# Binder design against an Ilumatobacter nuclear transport factor 2 family protein

The target is a nuclear transport factor 2 family protein from Ilumatobacter.

Target sequence: MSDPAIEVALAYLRALGGDDPDAVADLVSVDFRNEHHAELGSGCVGQDEYRRRLPGFFATFPNRRYEVTETAVGALVGPHADGSERVEVIVRYRFGADADDVRIDIPGVMWISVEHGAVVRRLDTWDSLTYLRQTGQDPTA

Starting minibinder: EITKKYTKEEAKKIIRLFAMHFGMFGDDDFRYDEKTGELIIKNDSPKFKELLKFAEKLIEAQKKR

Structure prediction before any mutation:
Amino acid sequence: MSDPAIEVALAYLRALGGDDPDAVADLVSVDFRNEHHAELGSGCVGQDEYRRRLPGFFATFPNRRYEVTETAVGALVGPHADGSERVEVIVRYRFGADADDVRIDIPGVMWISVEHGAVVRRLDTWDSLTYLRQTGQDPTA
Amino acid sequence: EITKKYTKEEAKKIIRLFAMHFGMFGDDDFRYDEKTGELIIKNDSPKFKELLKFAEKLIEAQKKR
Repeated sequence: MSDPAIEVALAYLRALGGDDPDAVADLVSVDFRNEHHAELGSGCVGQDEYRRRLPGFFATFPNRRYEVTETAVGALVGPHADGSERVEVIVRYRFGADADDVRIDIPGVMWISVEHGAVVRRLDTWDSLTYLRQTGQDPTA
Repeated sequence: EITKKYTKEEAKKIIRLFAMHFGMFGDDDFRYDEKTGELIIKNDSPKFKELLKFAEKLIEAQKKR
């Protein structure tokens, strides 16, 4: 029996790999937080801002695919735990997409918080150097 | 609003780098004018400026190869 929160997280990733930006935005909460660990990364706050950004992401990376290799589920503990129905889903994935005449294939990890059937927070971690190497932009080469 | 000149290929690299790191842009964030070679840049947040400087360093490094 699969955990319902895992099913929400997987539906969210399938939508990201699809062709409808609104299908992605419809799966997040009104106060959704999109967070990135990358030094140069910038997240966003709010479903409206996320919806505004998604078409550009889709246009820039055609043929996107999120291949999920592992999932785990848990609950937030410590001083920020609130006993809510929020479920924390960890996803190991590979992000595939076209970037001009090359295909990128970038491993990453997402920490996806699910509450009331919606994604309320996403923290995304991946290595910028992997992207730079695959796209011929590695400054150390 | 900031306007800088890049080739089309350079502008694509800049835009893709931003999309990878920010998910950034609706049409209002920046636009590339192919006739003039100008990238019109509407976002002036500190993180955007930092990423743009990094992108320019990558472009300059590739020109020296």

All structures and binding effects described here are computed predictions, not measurements.

## Helix 1 and its neighbours

Trial 1 checks K12H/I15T/F22L in silico, and it looks like a downgrade from the starting design. In the binder's first helix, K12 originally forms a salt bridge with target D100, I15 grazes target T60, and the F22 backbone hydrogen-bonds to target R53. Mostly uncharged histidine may be a poor partner for D100, but the variant has no reliable pose to show this.

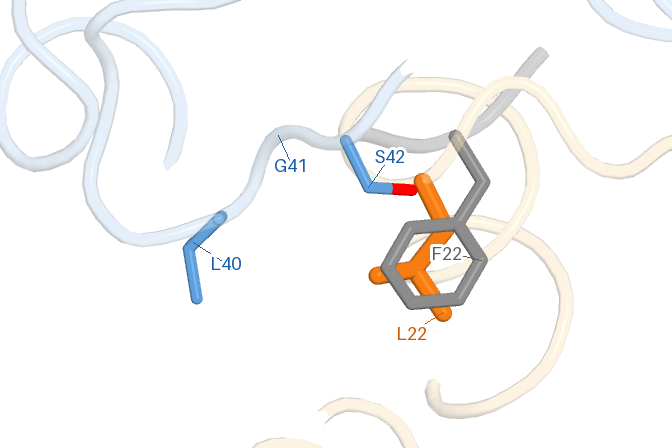
F22L near target L40, G41 and S42, with the old side chain in gray, the new one in orange and target residues in blue. In every panel, a dashed line is a polar contact in that particular model; the text follows the consensus of the predictions, so the two can differ.

In trial 2, the K13R/F22R/R65N variant is predicted to lose affinity. Binder K13 only brushes target Q137, while the terminal R65 bonds to the backbone of target D138. Arginine at 22 could bring an unwelcome positive charge near target R53, though this pose is also too uncertain to tell.

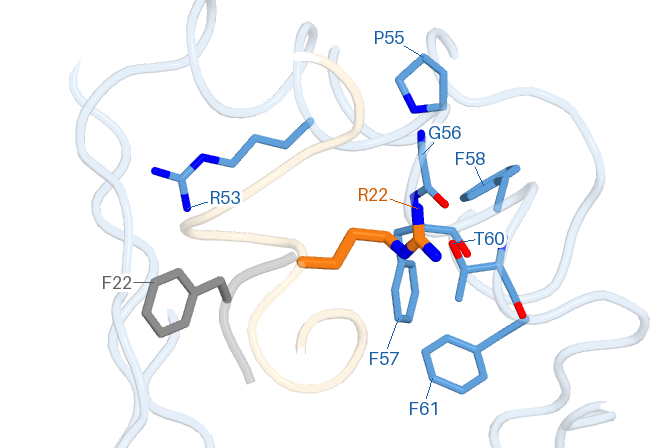
F22R, laid onto the earlier design's pose, with target R53, F57, T60 and F61.

Binding under E9K/H21F/F22M, trial 3, is predicted to improve. K9 makes no steady contact, but removes a negative charge from beside target D100. H21 packs on target L40 and W126 and hydrogen-bonds to S128, whereas F21 lies against S128 and L132. M22 takes over the L40 packing and the backbone pairing with target S42, and binder D28 gains a salt bridge to target R52. Less repulsion and a resettled helix may both help. This variant becomes the working design.

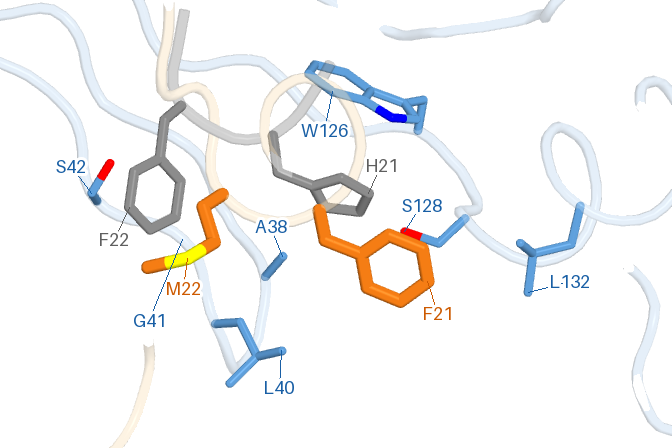
H21F/F22M with target L40, S42, W126, S128 and L132.

Trial 4 tests L17F/Q62M in silico, and it looks like a major downgrade. Binder L17 lightly touches target Y131, L132 and Q137, and Q62 in helix 2 bonds to the backbone of target G136. Methionine lacks the amide for that bond, and phenylalanine may crowd position 17, but no dependable pose emerges to support either idea.

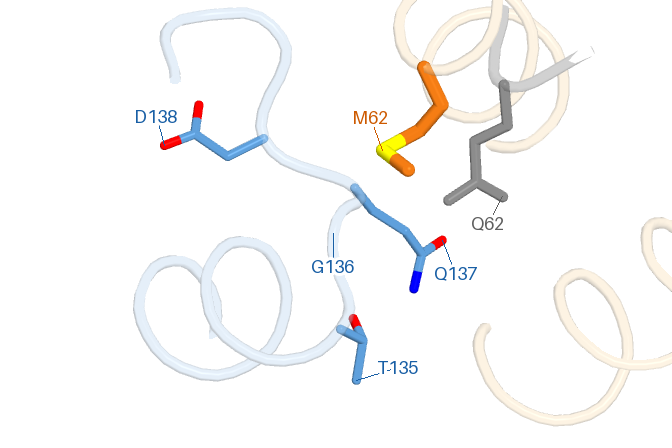
Q62M beside target T135, G136, Q137 and D138.

## The loop after helix 1

In trial 5, the M24G/F25Y variant is expected to gain a great deal of affinity. Binder position 24 makes only glancing contact before and after. F25 packs on target F57 and F61, while Y25 lies on G56, pairs its backbone with R53 and G56, and hydrogen-bonds to T60 and the G56 backbone. Glycine's flexibility may let the loop settle here, although the two substitutions are not tested apart. Both join the working design.

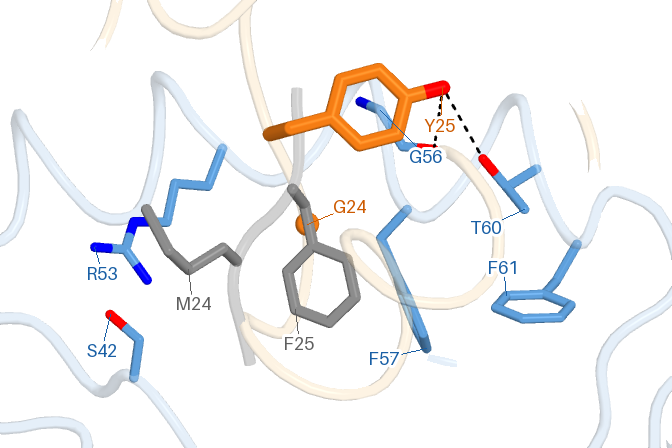
M24G/F25Y with target R53, G56, F57, T60 and F61.

Predicted binding under F21H/Y25F/S45D, trial 6, is preserved. F21 by now packs on target L40, W126, S128 and Y131. Histidine keeps most of this and hydrogen-bonds to S128. F25 loses tyrosine's side-chain hydrogen bonds but retains the backbone pairing, and binder D45 adds a salt bridge to target R53 where serine had no steady contact. The tyrosine hydroxyl may be dispensable, or the new bonds may offset its loss. The working design is unchanged.

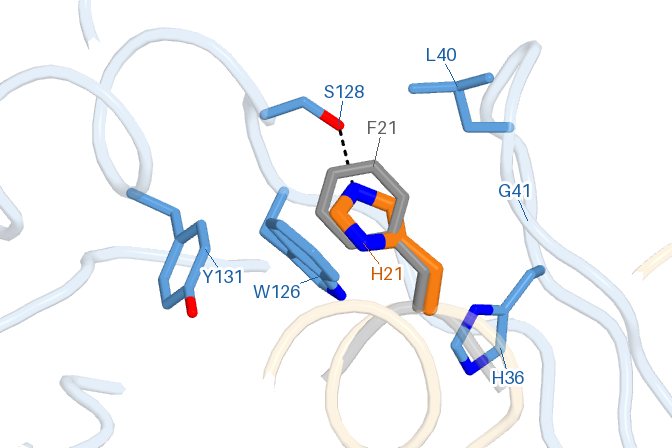
F21H among target H36, L40, W126, S128 and Y131.

## The two helices and the aromatic patch

Trial 7 checks E50F/R65L in silico, and it looks like a large downgrade. Like the glutamate it replaces in helix 2, F50 packs on target L40, and it removes a like-charge pairing with target E39. L65 drops the arginine's bond to the backbone of target A141, and binder R16 loses its bond to target Y131. These modest changes do not readily explain so large an effect.

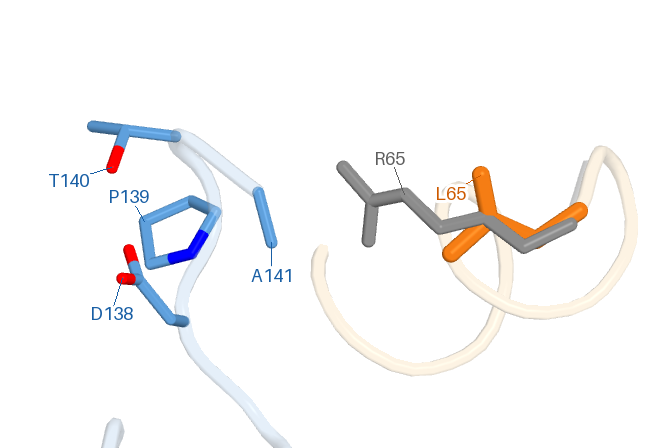
R65L near target D138, P139, T140 and A141.

In trial 8, the L17Y/M20V variant is predicted to lose much affinity. Binder M20 reaches into an aromatic patch of target F61, F95, W126 and Y131, and the shorter valine misses F95. Y17 trades leucine's packing on Y131 for packing and a hydrogen bond with target Q137. Poorer coverage of the patch is a plausible cause, and valine's branched side chain is also less suited to a helix.

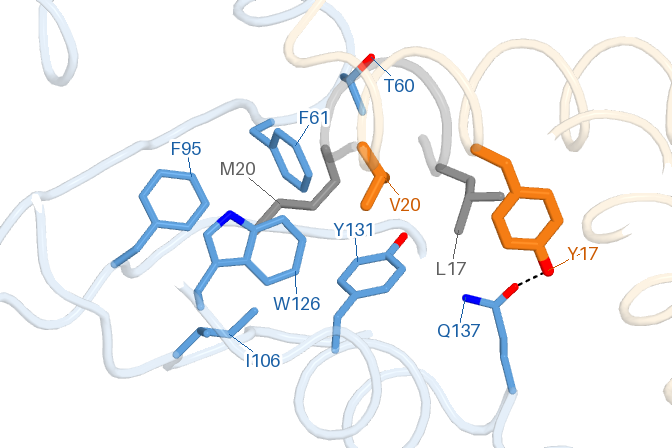
L17Y/M20V with target F61, F95, W126, Y131 and Q137.

Modelled binding under R16M/L17Q/L58D, trial 9, is impaired. Binder R16 packs on target T60, F61 and T135, forms a salt bridge with D100 and bonds to Y131. M16 keeps only the T135 packing and a bond from its backbone to Y131. Q17 turns from Y131 to target Q137, as tyrosine did, and D58 in helix 2 loses leucine's contact with target P139. Replacing two packing leucines with polar residues could account for the decline.

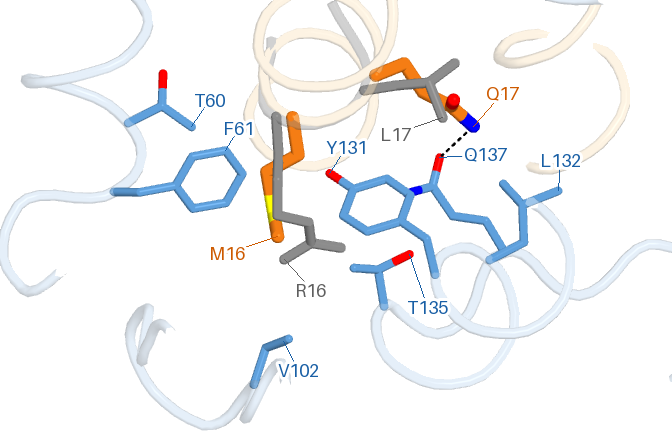
R16M/L17Q with target T60, F61, Y131, T135 and Q137.

Trial 10 examines A19T/Y25T in silico, and it looks like a severe downgrade. Binder T19 keeps alanine's packing on target T60 and F61 and adds F57. T25 retains the loop's backbone pairing, but loses the packing on target G56 and the side-chain hydrogen bonds. Backbone pairing alone may be insufficient without a ring at 25, or threonine may fit poorly in alanine's place.

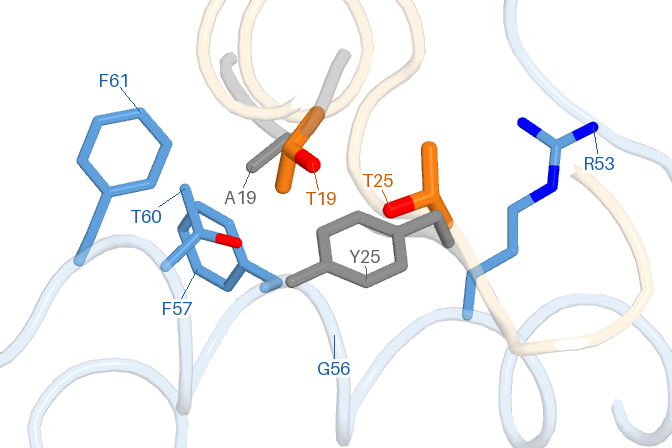
A19T/Y25T with target R53, G56, F57, T60 and F61.

In trial 11, the K12Y/E50V/L58Y variant is expected to lose affinity sharply. Binder Y12 gives up lysine's packing and salt bridge with target D100. V50 still touches target L40, while Y58 keeps leucine's contact with target Q137 but loses P139. The losses fall on both helices, suggesting that these aromatic rings replace neither the lysine's charge nor the leucine's fit.

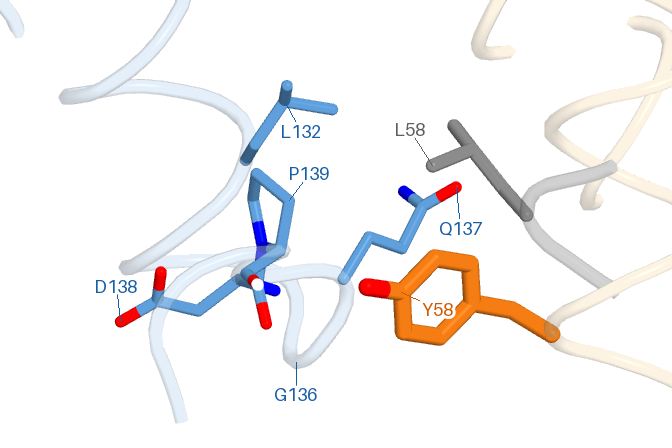
L58Y near target L132, Q137 and P139.

Binding under K13N/A19D/R65P, trial 12, is predicted to be heavily impaired. Binder N13 contacts target Q137 more closely than lysine does, and P65 loses the bond to target A141. D19 bonds to the backbone of target F57 and packs on F57 and T60, but gives up alanine's contact with F61. A carboxylate against this largely nonpolar surface probably costs more in lost hydration than one hydrogen bond repays.

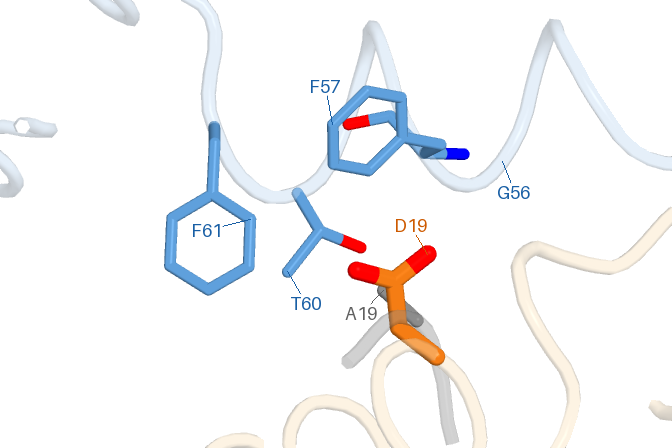
A19D beside target G56, F57, T60 and F61.

Trial 13 checks F21Q/Y25H/R65K in silico, and it looks like a steep downgrade. Binder H25 reproduces tyrosine's contacts, and K65 only skims target D138 and A141. Q21 hydrogen-bonds to target S128, but loses the packing on L40, W126 and Y131 and the backbone pairing with S42. This makes position 21 the likeliest cause. Histidine there also bonds to S128 in trial 6, but its flat ring preserves the packing.

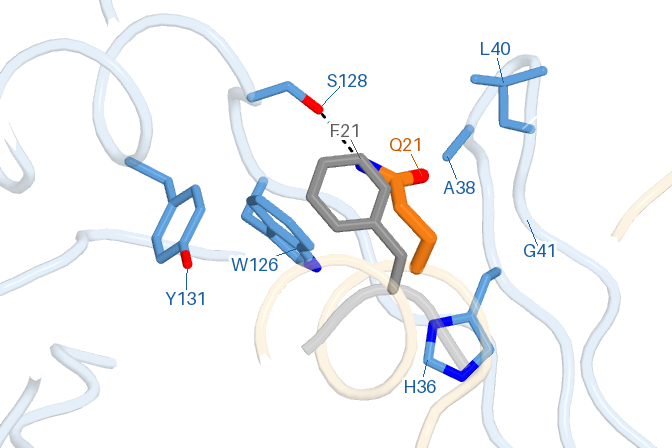
F21Q among target L40, W126, S128 and Y131.

In trial 14, the M20Y/G26D/R65N variant is predicted to keep the affinity of the working design. Binder Y20 holds all four of methionine's aromatic partners and also reaches target I106. D26 forms a salt bridge with target R52, which glycine hardly touches. Against this, N65 loses the terminal hydrogen bond and Y25 loses its backbone pairing with target G56. The patch appears to have room for a ring, but without a net gain the variant is not carried forward.

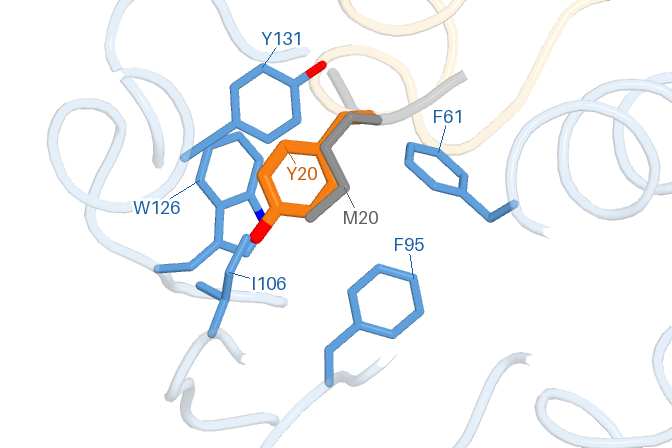
M20Y among target F61, F95, I106, W126 and Y131.

Computed binding under M20I/M22Q/Q62N, trial 15, is impaired. Binder I20 misses target F95, just as valine does. Q22 replaces methionine's packing on target S42 with a hydrogen bond, and the shorter N62 no longer bonds to target G136. Both variants that lose F95 fare worse, which suggests that reach matters at position 20, though each carries other substitutions.

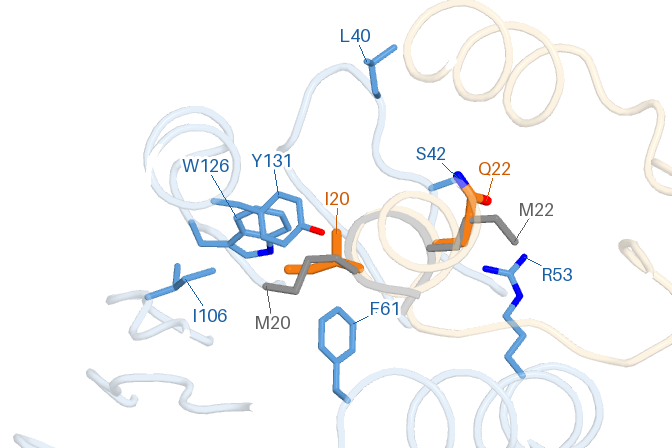
M20I/M22Q with target S42, R53, F61, W126 and Y131.

## The charged edges and the region around target L40

Trial 16 tests R16G/G26S/F48W in silico, and it looks like an upgrade. Binder G16 sheds arginine's side-chain contacts and bonds to target Y131 through its backbone, while K9 gains salt bridges with target D100 and D101. In the loop, S26 packs on and hydrogen-bonds to target R52. Position 48 has no steady target contact with either ring. Removing bulk at 16 may let helix 1 settle with K9 facing the acidic residues, but no substitution can be credited alone. All three enter the working design.

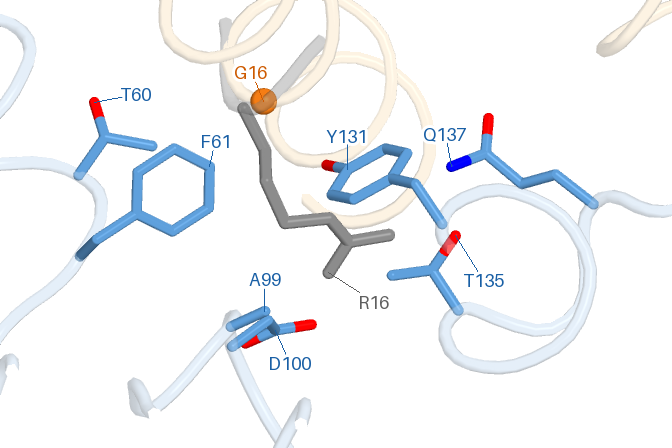
R16G with target T60, F61, D100, Y131 and T135.

In trial 17, the K47E/E50R/K63R variant is expected to match the working design in affinity. In binder helix 2, E47 packs on target S42 as lysine does, R50 keeps only slight contact with target L40, and position 63 makes no steady contact either way. Two charge reversals have little net effect, suggesting that charge matters little here or that they cancel. The working design stays as it is.

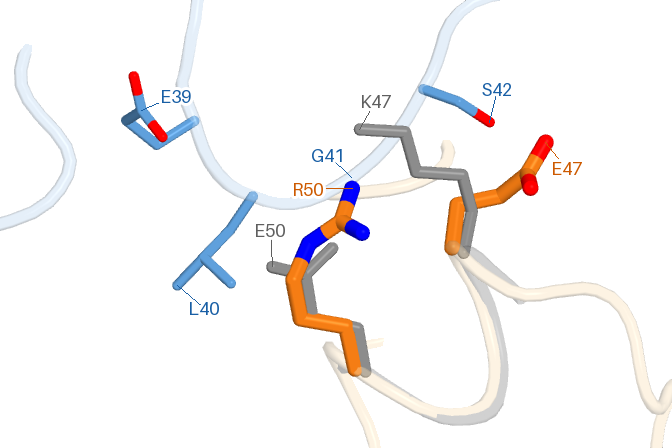
K47E/E50R beside target E39, L40, G41 and S42.

Binding under F21I/S26Q/R65M, trial 18, is predicted to be strongly impaired. Binder R65 has no steady contact left to lose, whereas F21 packs on target L40, W126, S128 and Y131, and S26 bonds to target R52. The variant has no trustworthy pose, but the result fits the idea that position 21 needs a flat ring, with hydrophobicity alone being insufficient.

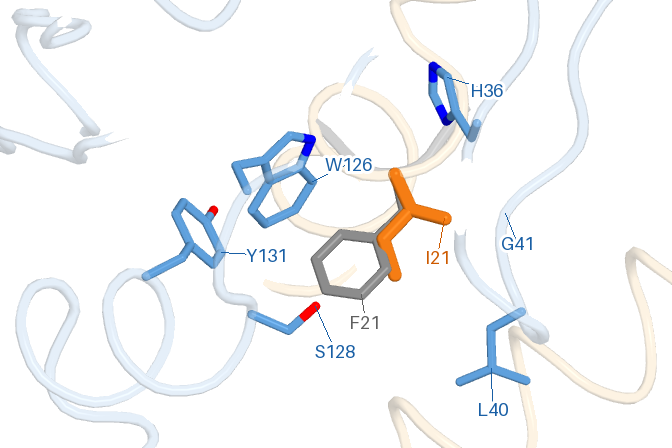
F21I among target H36, L40, W126, S128 and Y131.

## What the target wants from a binder

The best design comes from trial 16 and carries E9K/R16G/H21F/F22M/M24G/F25Y/G26S/F48W. It is predicted to bind far better than the starting design, with a confidently modelled interface.

Final sequence: EITKKYTKKEAKKIIGLFAMFMGGYSDDDFRYDEKTGELIIKNDSPKWKELLKFAEKLIEAQKKR

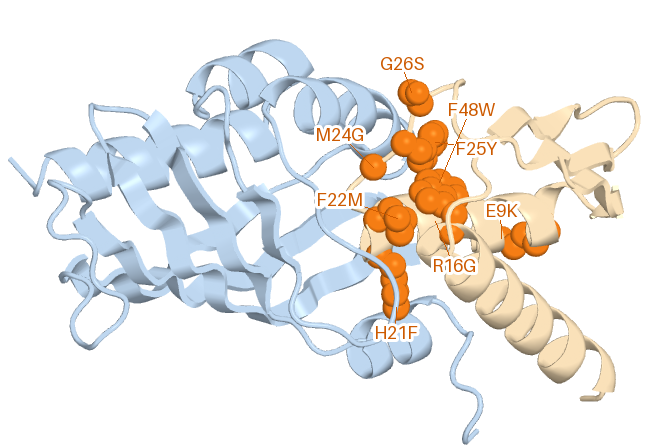
The final complex, with the target in pale blue, the binder in pale orange and side chains that differ from the start as orange spheres.

The predictions favor an interface centred on binder positions 17 to 22. Position 20 suits a long or aromatic side chain, methionine or tyrosine, that reaches target F95 as well as F61, W126 and Y131. Position 21 suits a ring, phenylalanine or histidine, against target L40 and W126. Around them, the best design has glycine at 16, leucine at 17, alanine at 19 and methionine at 22.

In the loop, the predictions favor G24 together with a ring at 25 that lies on target G56, and a small polar residue at 26 for target R52. At the edges, binder K9 and K12 pair with the acidic patch at target D100 and D101. Helix 2 covers target L40, L132 and P139 with binder F54 and L58, and bonds to target G136 through binder Q62.

The predictions discourage valine or isoleucine at 20, residues without a ring at 21 or 25, threonine or aspartate at 19, and replacement of K12, L17, L58 or Q62. Because every trial combines substitutions, these preferences are inferred from patterns across variants. Several new hydrogen bonds appear in variants predicted to bind worse, so the predictions favor keeping the packing on the target's aromatic patch over trading it for a polar contact.